A surface that mixes exposed hydrophobic side chains with charged ones poses a double problem: a binder must cover the former without stripping water from the latter and leaving them unpaired. The largely helical site studied here, on a bacterial DUF7147 domain-containing protein, was of this kind, and the binder was a nanobody. All structures and outcomes below were computed rather than measured, and remain unverified predictions.

The target sequence was: MKQTFITLGEGLTDLFEFMTMIEYNHQRIDKIIYFHSPQAENKKSSVAIIMNPTTGNHFQAFYIMINAIKYPYPDSNKKFQMINDCAEKFDIPILGIDVQPPQAFHDLSLYYNYLISVLRLQKWIPELQ

The starting nanobody was: EVQLVESGGGLVKPGGSLRLSCAASGRTSSIAAMAWFRQAPGKEREFVSAIFLRGITMYADSVKGRFTISRDNAKNSLYLQMNSLRAEDTAVYYCAALELSPVGGGTEPTYYWGQGTLVTVSS

Predicted structure:
Amino acid sequence: MKQTFITLGEGLTDLFEFMTMIEYNHQRIDKIIYFHSPQAENKKSSVAIIMNPTTGNHFQAFYIMINAIKYPYPDSNKKFQMINDCAEKFDIPILGIDVQPPQAFHDLSLYYNYLISVLRLQKWIPELQ
Amino acid sequence: EVQLVESGGGLVKPGGSLRLSCAASGRTSSIAAMAWFRQAPGKEREFVSAIFLRGITMYADSVKGRFTISRDNAKNSLYLQMNSLRAEDTAVYYCAALELSPVGGGTEPTYYWGQGTLVTVSS
């Protein structure tokens, strides 16, 4: 089983695509994870949808918006509110983790793919088959 | 293949109202969500509103409280009721549909766009 890393769009379509992925896939979602970057200049969060594993050679194990949501999350943070309300509607658990992506990573998608793999080994999310 | 055709654009004075329509045809069974976007002259296309399969709606801050998105599933049609129009609402309005195709155990997004309908808000 291969883990596929899909970075959703930024700007015009990022929340629309992310919400669509939650609503469409809700029965196969294990949890939503916020990765908080509190040391980053703009204090941004990345947010991932973790999918339950299926059988097959090609499997999309998660979806992620990178640095898409401002941190912290007051009631005025609409992206956070929309995502959380949707997750509550479908009884999807939410997990927050503080992260510090190293500058040596030239592609944040590679960093989060590695981090997700570590979380699977630590049994925070389901192992792949 | 999905085709989208917008209608209902026109010239309106500030404070007025318009209702946009978008008729979807073709293979519409795999559409996961529909949305309105707009593009003002010299600006990038921006998100306006969306409606999802289960009835959740989403609005850009600039239109919330003034615009209402709705869908008629029997007619495969999307609507945007625009009230209290302002000059800054002047734009070409595009209907969009997001198709999610199964690929292995996941999904892959495809956008379909209409040709656009012009809304002009002017005194």
């Amino acid at each position: 089983m291969k883990q596929t890393f899909i970075t959703l769009g930024e700007g015009l379509t990022d929340l629309f695509e992310f919400m669509t992925m939650i609503e469409y896939n809700h029965q196969r979602i294990d949890k939503i994870i916020y990765f908080h970057s509190p040391q980053a200049e703009n204090k941004k969060s990345s947010v991932a949808i973790i999918m339950n594993p299926t059988t097959g050679n090609h499997f999309q194990a998660f979806y992620i918006m990178i640095n898409a949501i401002k941190y912290p999350y007051p009631d005025s943070n609409k992206k956070f509110q929309m995502i959380n309300d949707c997750a509550e509607k479908f009884d999807i658990p939410i997990l927050g983790i503080d992260v510090q992506p190293p500058q040596a990573f030239h592609d944040l998608s590679l960093y989060y793919n590695y981090l997700i793999s570590v979380l699977r080994l630590q049994k925070w999310i389901p192992e792949l088959q | 293949e999905v085709q989208l055709v917008e209608s209902g654009g026109g010239l309106v004075k500030p404070g007025g109202s318009l209702r946009l329509s978008c008729a979807a045809s073709g293979r519409t069974s795999s559409i996961a969500a529909m949305a309105w976007f707009r593009q003002a002259p010299g600006k990038e296309r921006e998100f306006v509103s969306a409606i999802f399969l289960r009835g959740i709606t989403m609005y850009a801050d600039s239109v919330k409280g003034r615009f209402t998105i709705s869908r008629d599933n029997a007619k495969n049609s999307l609507y945007l009721q625009m009230n209290s129009l302002r000059a800054e609402d002047t734009a070409v309005y595009y209907c969009a549909a997001l198709e999610l195709s199964p690929v292995g155990g996941g999904t892959e997004p495809t956008y379909y766009w209409g040709q656009g309908t012009l809304v002009t808000v002017s005194s």

Residues were numbered sequentially along each chain, without an antibody scheme. In the starting model, target F16 lay against binder A33, A35, A50, F52, M58, L98 and Y111. The binder's CDR2 loop hydrogen bonded to target E23, while CDR3 reached target E17, Y24 and Y63. Each mutant of the nanobody was made from, and compared with, the best design so far, termed the working design.

In the computational screen, A33F/R54G was predicted to weaken binding greatly. Binder A33 in CDR1 had rested against target F16 and T20, and binder R54 in CDR2 had engaged target E23, H26 and F90. The mutant could not be placed reliably. A phenyl ring may have crowded target F16, but this could not be separated from the loss of the arginine.

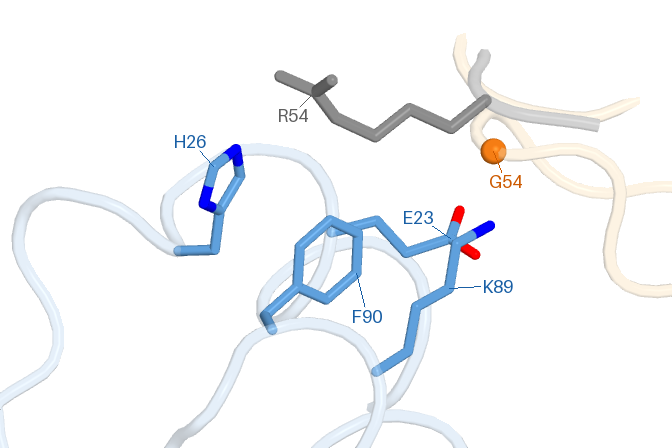
R54G is shown with the old side chain in gray, the new residue in orange, and target E23, H26, K89 and F90 in blue. Dashes in these pictures mark polar contacts in a single prediction; the text counts only contacts that most of the models share.

With A35V in place, the modelled binder fell far short of the working design. The methyl group of binder A35 had touched target F16, and valine left no dependable binding geometry. So large a penalty for so small an addition suggested that there was little spare room beside the ring.

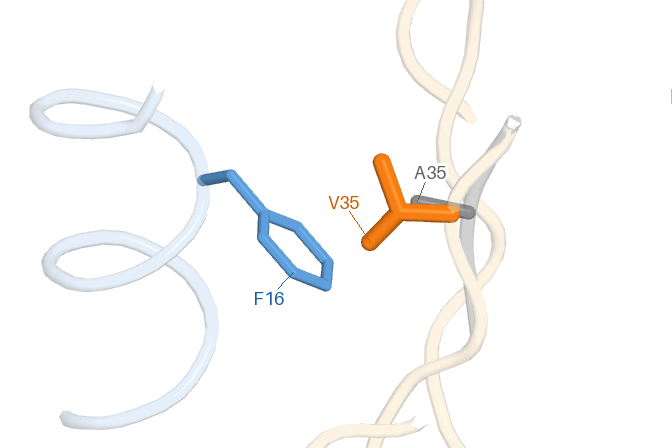
A35V is laid onto the earlier design's pose, beside target F16.

For F52Y, the computed consequence was weaker binding. Binder F52 in CDR2 had lain across target F16, M19, T20 and E23. The mutant's placement was uncertain, but the added hydroxyl may have lacked either space or a polar partner on this mostly nonpolar patch.

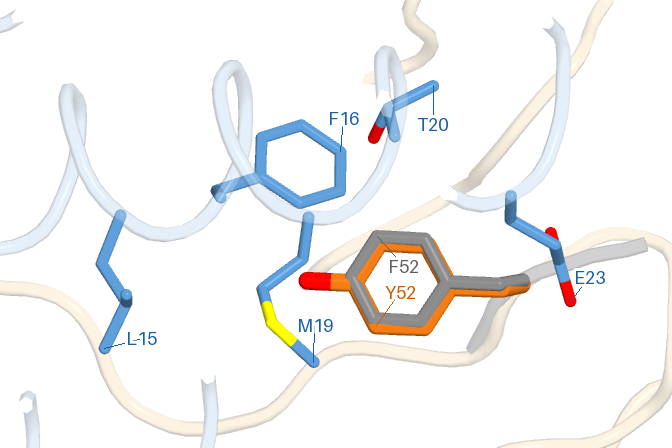
F52Y is shown with target L15, F16, M19, T20 and E23.

The screen predicted that I56H/G106D would weaken binding. Binder I56 in CDR2 had only grazed target M19, E23, C86 and K89, as had binder G106 in CDR3 with target R28, Q60 and Y63. No reliable complex emerged, and these marginal contacts did not explain the loss.

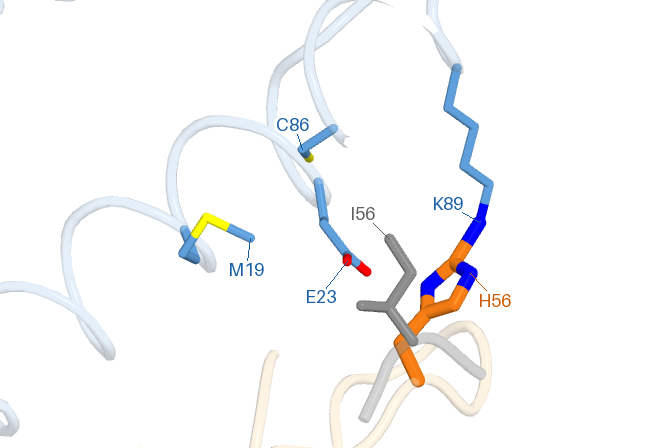
I56H is shown with target M19, E23, C86 and K89.

Carrying A32N/P109A, the binder was predicted to outbind the working design, and both mutations were kept. In CDR1, asparagine preserved the alanine's contact with target Y24. In CDR3, the proline had rested on target M21, whereas alanine only brushed target E17 and M21. Binder T107 gained contact with target M21, while binder D61 and Y111 ceased to pack against target K78 and E17, respectively. CDR3 may have settled differently, although neither mutation could be credited alone.

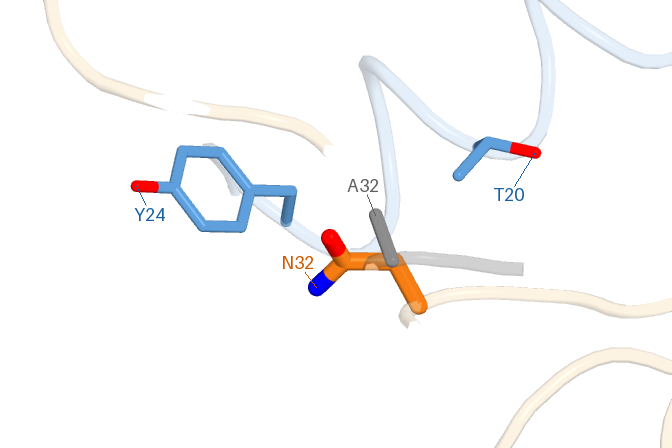
A32N is shown with target T20 and Y24.

The modelled effect of T107L was a large loss of binding. Binder T107 in CDR3 had sat against target M21 and Y24, hydrogen bonding to target N25 and Y63, with its backbone also bonded to the latter. Leucine gave no trustworthy arrangement. Being larger and lacking a hydroxyl, it probably suited this partly polar niche in neither size nor chemistry.

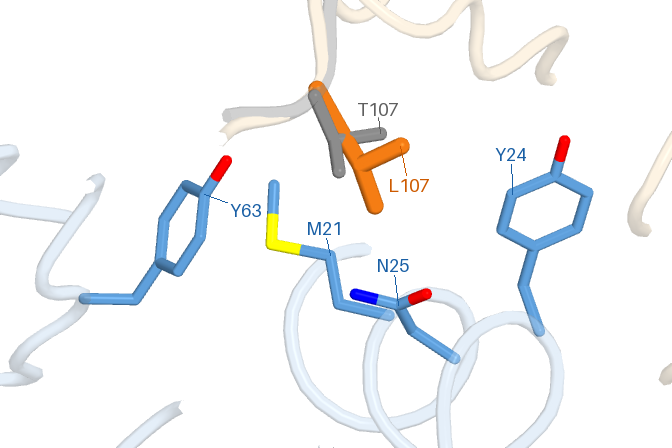
T107L is shown with target M21, Y24, N25 and Y63.

In the screen, L53R was predicted to strengthen binding, and it joined the working design. This CDR2 position bonded to target E23 through its backbone both before and after, while binder G105 lost a backbone hydrogen bond to target R28. The contacts therefore did not explain the gain. A positive charge near the glutamate may have helped, although no salt bridge was seen.

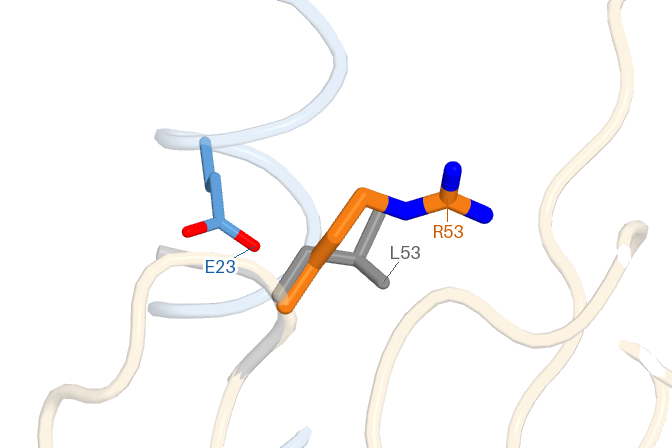
L53R is shown beside target E23.

With R54S in place, the modelled binder roughly matched the working design, which was left unchanged. Arginine had lain along target E23, K89 and F90. Serine retained the backbone bond to target E23 and the contact with target K89, and added a side-chain hydrogen bond to the glutamate, plausibly offsetting the lost packing.

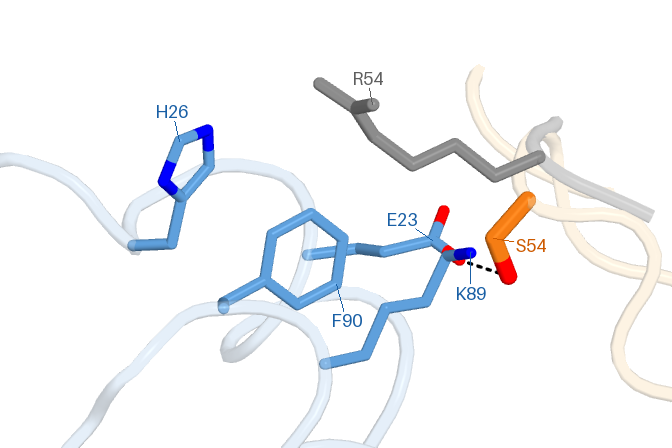
R54S is shown with target E23, H26, K89 and F90.

For T107W, predicted binding worsened sharply. Tryptophan kept the backbone bond to target Y63 and spread over target N25, R28, M51 and Y63, but gave up threonine's contact with target Y24 and hydrogen bond to target N25. Binder N32 and F52 gained packing, while binder Y111 lost its hydrogen bond to target E17. Broader contact apparently did not repay the lost polar interactions.

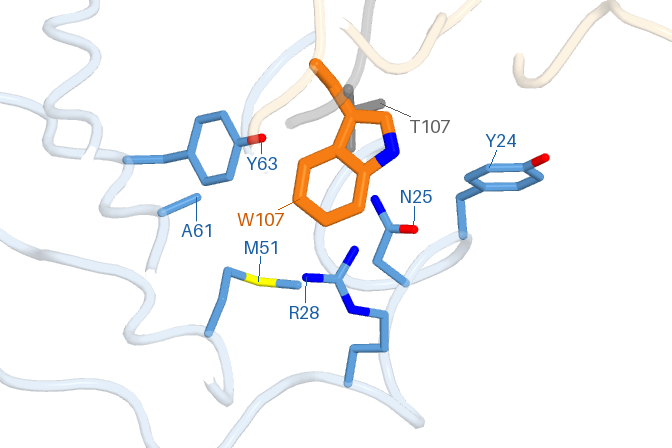
T107W is shown with target Y24, N25, R28, M51 and Y63.

M58F/T107L was predicted to weaken binding severely. Binder M58 in CDR2 had fitted against a hydrophobic cluster of target L12, L15, F16 and M82, and binder T107 had bonded to target N25. The complex could not be modelled with confidence. Because T107L had already been very unfavorable alone, the result said little about phenylalanine at position 58.

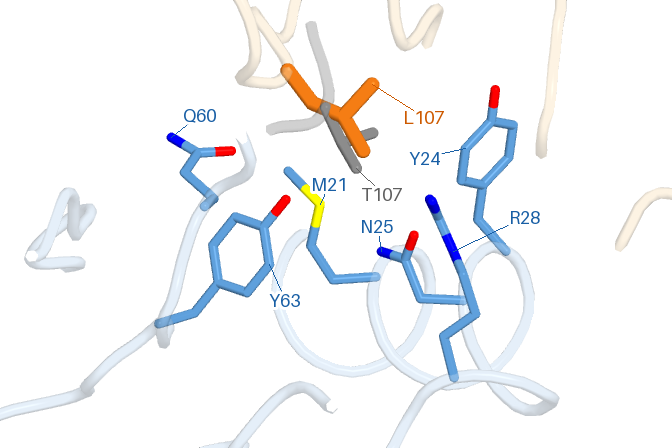
T107L is shown with target M21, Y24, N25, R28, Q60 and Y63.

Bearing T107A, the binder underperformed the working design in the model. Alanine touched target M21 and Y24 and kept the backbone bond to target Y63, and binder G105 regained its bond to target R28, but the hydrogen bond to target N25 disappeared. The penalty was milder than for leucine or tryptophan, suggesting that both the hydroxyl and the small size of threonine mattered.

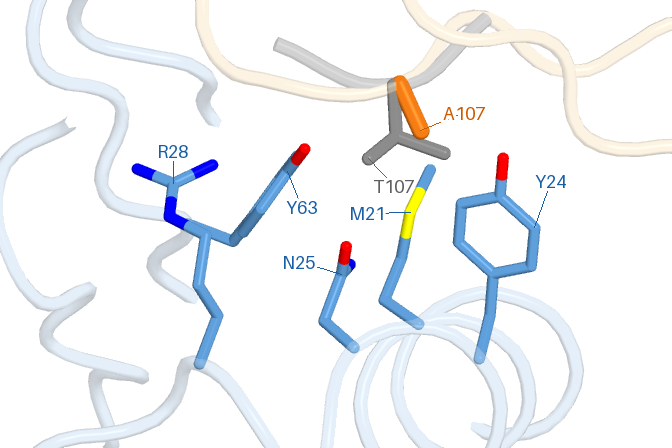
T107A is shown with target M21, Y24, N25, R28 and Y63.

In the case of R54F/A109R, computed binding held about level, and neither mutation was kept. Phenylalanine reproduced the arginine's contacts with target E23, K89 and F90 and added target C86. Binder R109 formed a salt bridge with target E17, which alanine had scarcely reached, and leaned on target M21; binder Y111 also regained packing against that glutamate. These additions brought no evident benefit, perhaps because ordering and desolvating an arginine carries its own cost.

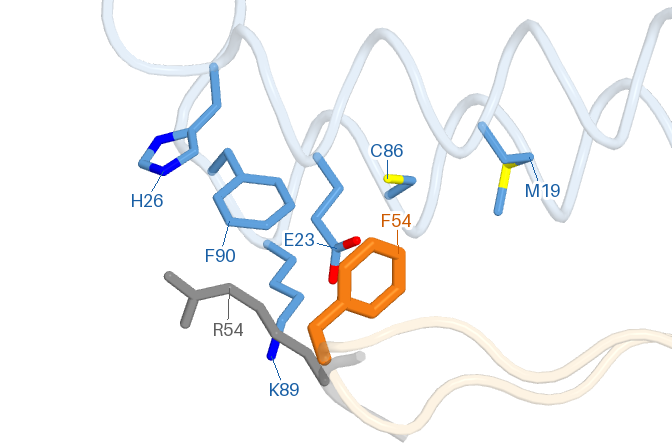
R54F is shown with target E23, C86, K89 and F90.

The screen predicted much weaker binding for P102W/G105P. Within CDR3, P102 had made only glancing contact with target Y24, whereas G105 had shared a backbone hydrogen bond with target F59. No reliable pose was obtained. Proline lacks an amide hydrogen and cannot adopt many glycine conformations, so it may have disrupted this pairing, though the tryptophan could also have contributed.

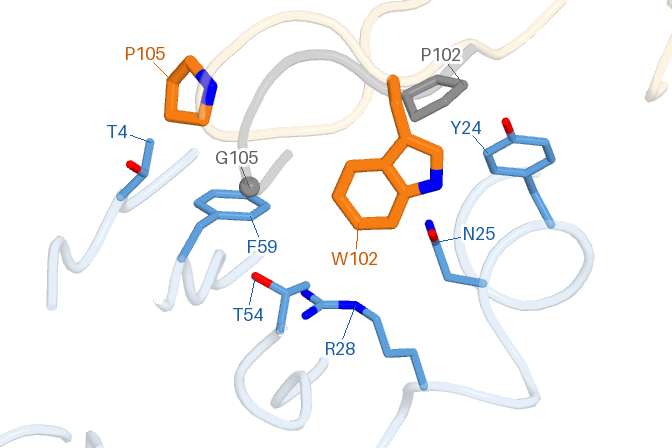
G105P and P102W are shown with target Y24, N25, R28 and F59.

With Y111N in place, predicted binding lay far below that of the working design. Binder Y111 in CDR3 had pressed against target F16 while hydrogen bonding to target E17. The mutant's position was unresolved, but asparagine, though polar, was probably too short to serve both roles.

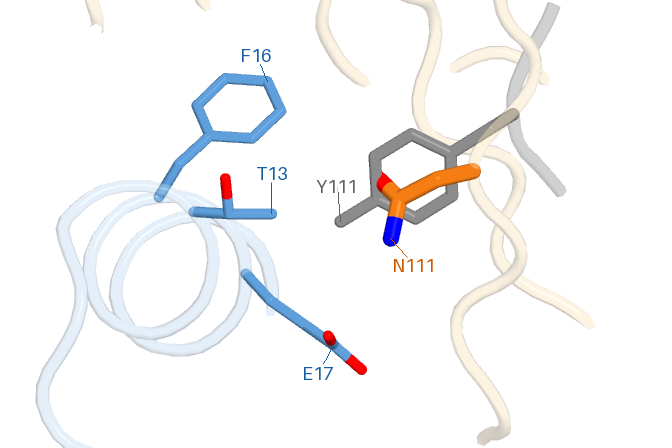
Y111N is shown with target T13, F16 and E17.

For Y111G, the computed consequence was again a large loss of binding. Glycine removed the side chain that had met target F16 and E17, and no dependable complex resulted. Together with the asparagine mutant, this pointed to a need for tyrosine's ring and reach.

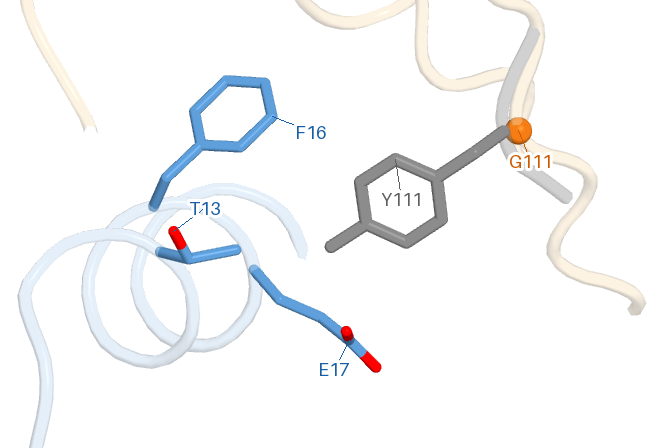
Y111G is laid onto the earlier design's pose, with target T13, F16 and E17.

In the screen, N32D/F52Y was predicted to weaken binding greatly. Binder N32 had skirted target T20, E23 and Y24, and binder F52 had covered target F16, M19 and T20. The mutant had no well-defined placement. F52Y had been unfavorable in an earlier background, and an aspartate near target E23 may have added charge repulsion.

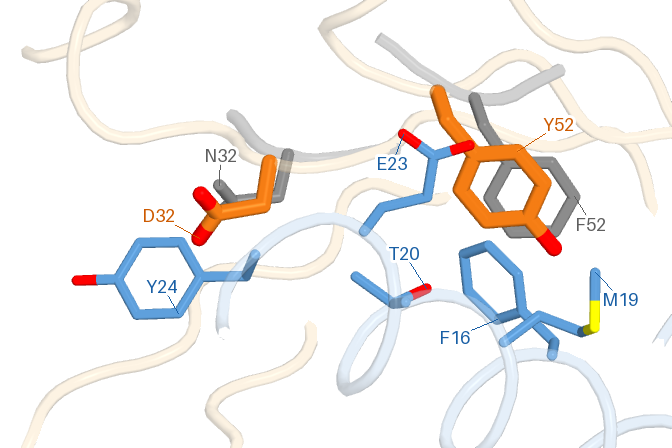
F52Y and N32D are shown with target F16, M19, T20, E23 and Y24.

Carrying A33W/L98Y, the modelled binder trailed the working design by a wide margin. Binder A33 and L98 had both met target F16, the CDR3 leucine also touching target E17 and T20. No credible pose was found. Two large aromatic side chains probably overfilled this space, although their separate effects were unknown.

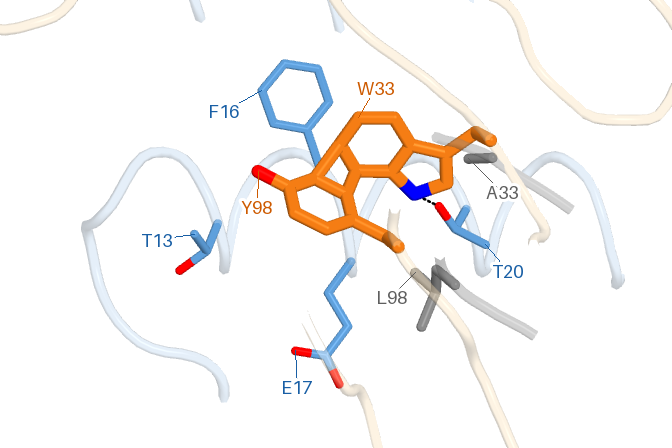
L98Y and A33W are shown with target T13, F16, E17 and T20.

For F52L/R54S, predicted binding improved, and the mutant became the working design. Leucine kept the phenylalanine's contacts with target F16 and M19 and exchanged target T20 for E23. Serine surrendered the arginine's packing against target E23, K89 and F90, but bonded to the glutamate through both side chain and backbone. Binder M58 lost contact with target L12. Since R54S alone had been about neutral, the gain probably arose from leucine fitting the helix better, either by itself or in concert with serine.

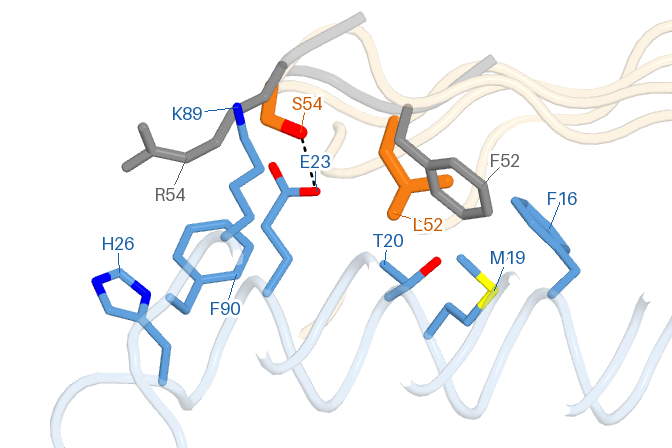
F52L and R54S are shown with target F16, M19, T20, E23, K89 and F90.

The best design overall thus carried A32N/F52L/L53R/R54S/P109A. It was predicted to bind far better than the starting nanobody, and its interface was modelled with confidence.

Its sequence was: EVQLVESGGGLVKPGGSLRLSCAASGRTSSINAMAWFRQAPGKEREFVSAILRSGITMYADSVKGRFTISRDNAKNSLYLQMNSLRAEDTAVYYCAALELSPVGGGTEATYYWGQGTLVTVSS

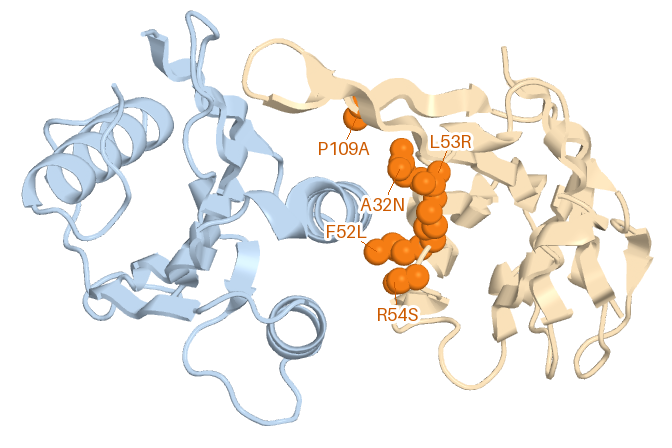
The final complex is shown with the target in pale blue, the binder in pale orange, and side chains that differ from the start as orange spheres.

Taken together, the predictions favored a close hydrophobic enclosure of target F16, with small side chains at binder positions 33, 35 and 50 and larger nonpolar ones at 47, 52, 58 and 98. At position 52, leucine, tested alongside S54, was preferred to phenylalanine. Around this core they favored well-placed hydrogen bonds: binder Y111 to target E17, a compact threonine at 107 to target N25 and Y63, the backbone of binder G105 to target F59, and the backbone of binder positions 53 and 54 to target E23. Arginine was preferred to leucine at 53, whereas 54 accepted varied side chains. The predictions argued against added bulk around target F16, tyrosine at 52, a shorter side chain at 111, and any replacement at 107 that sacrificed the threonine hydroxyl, even one that touched more of the target.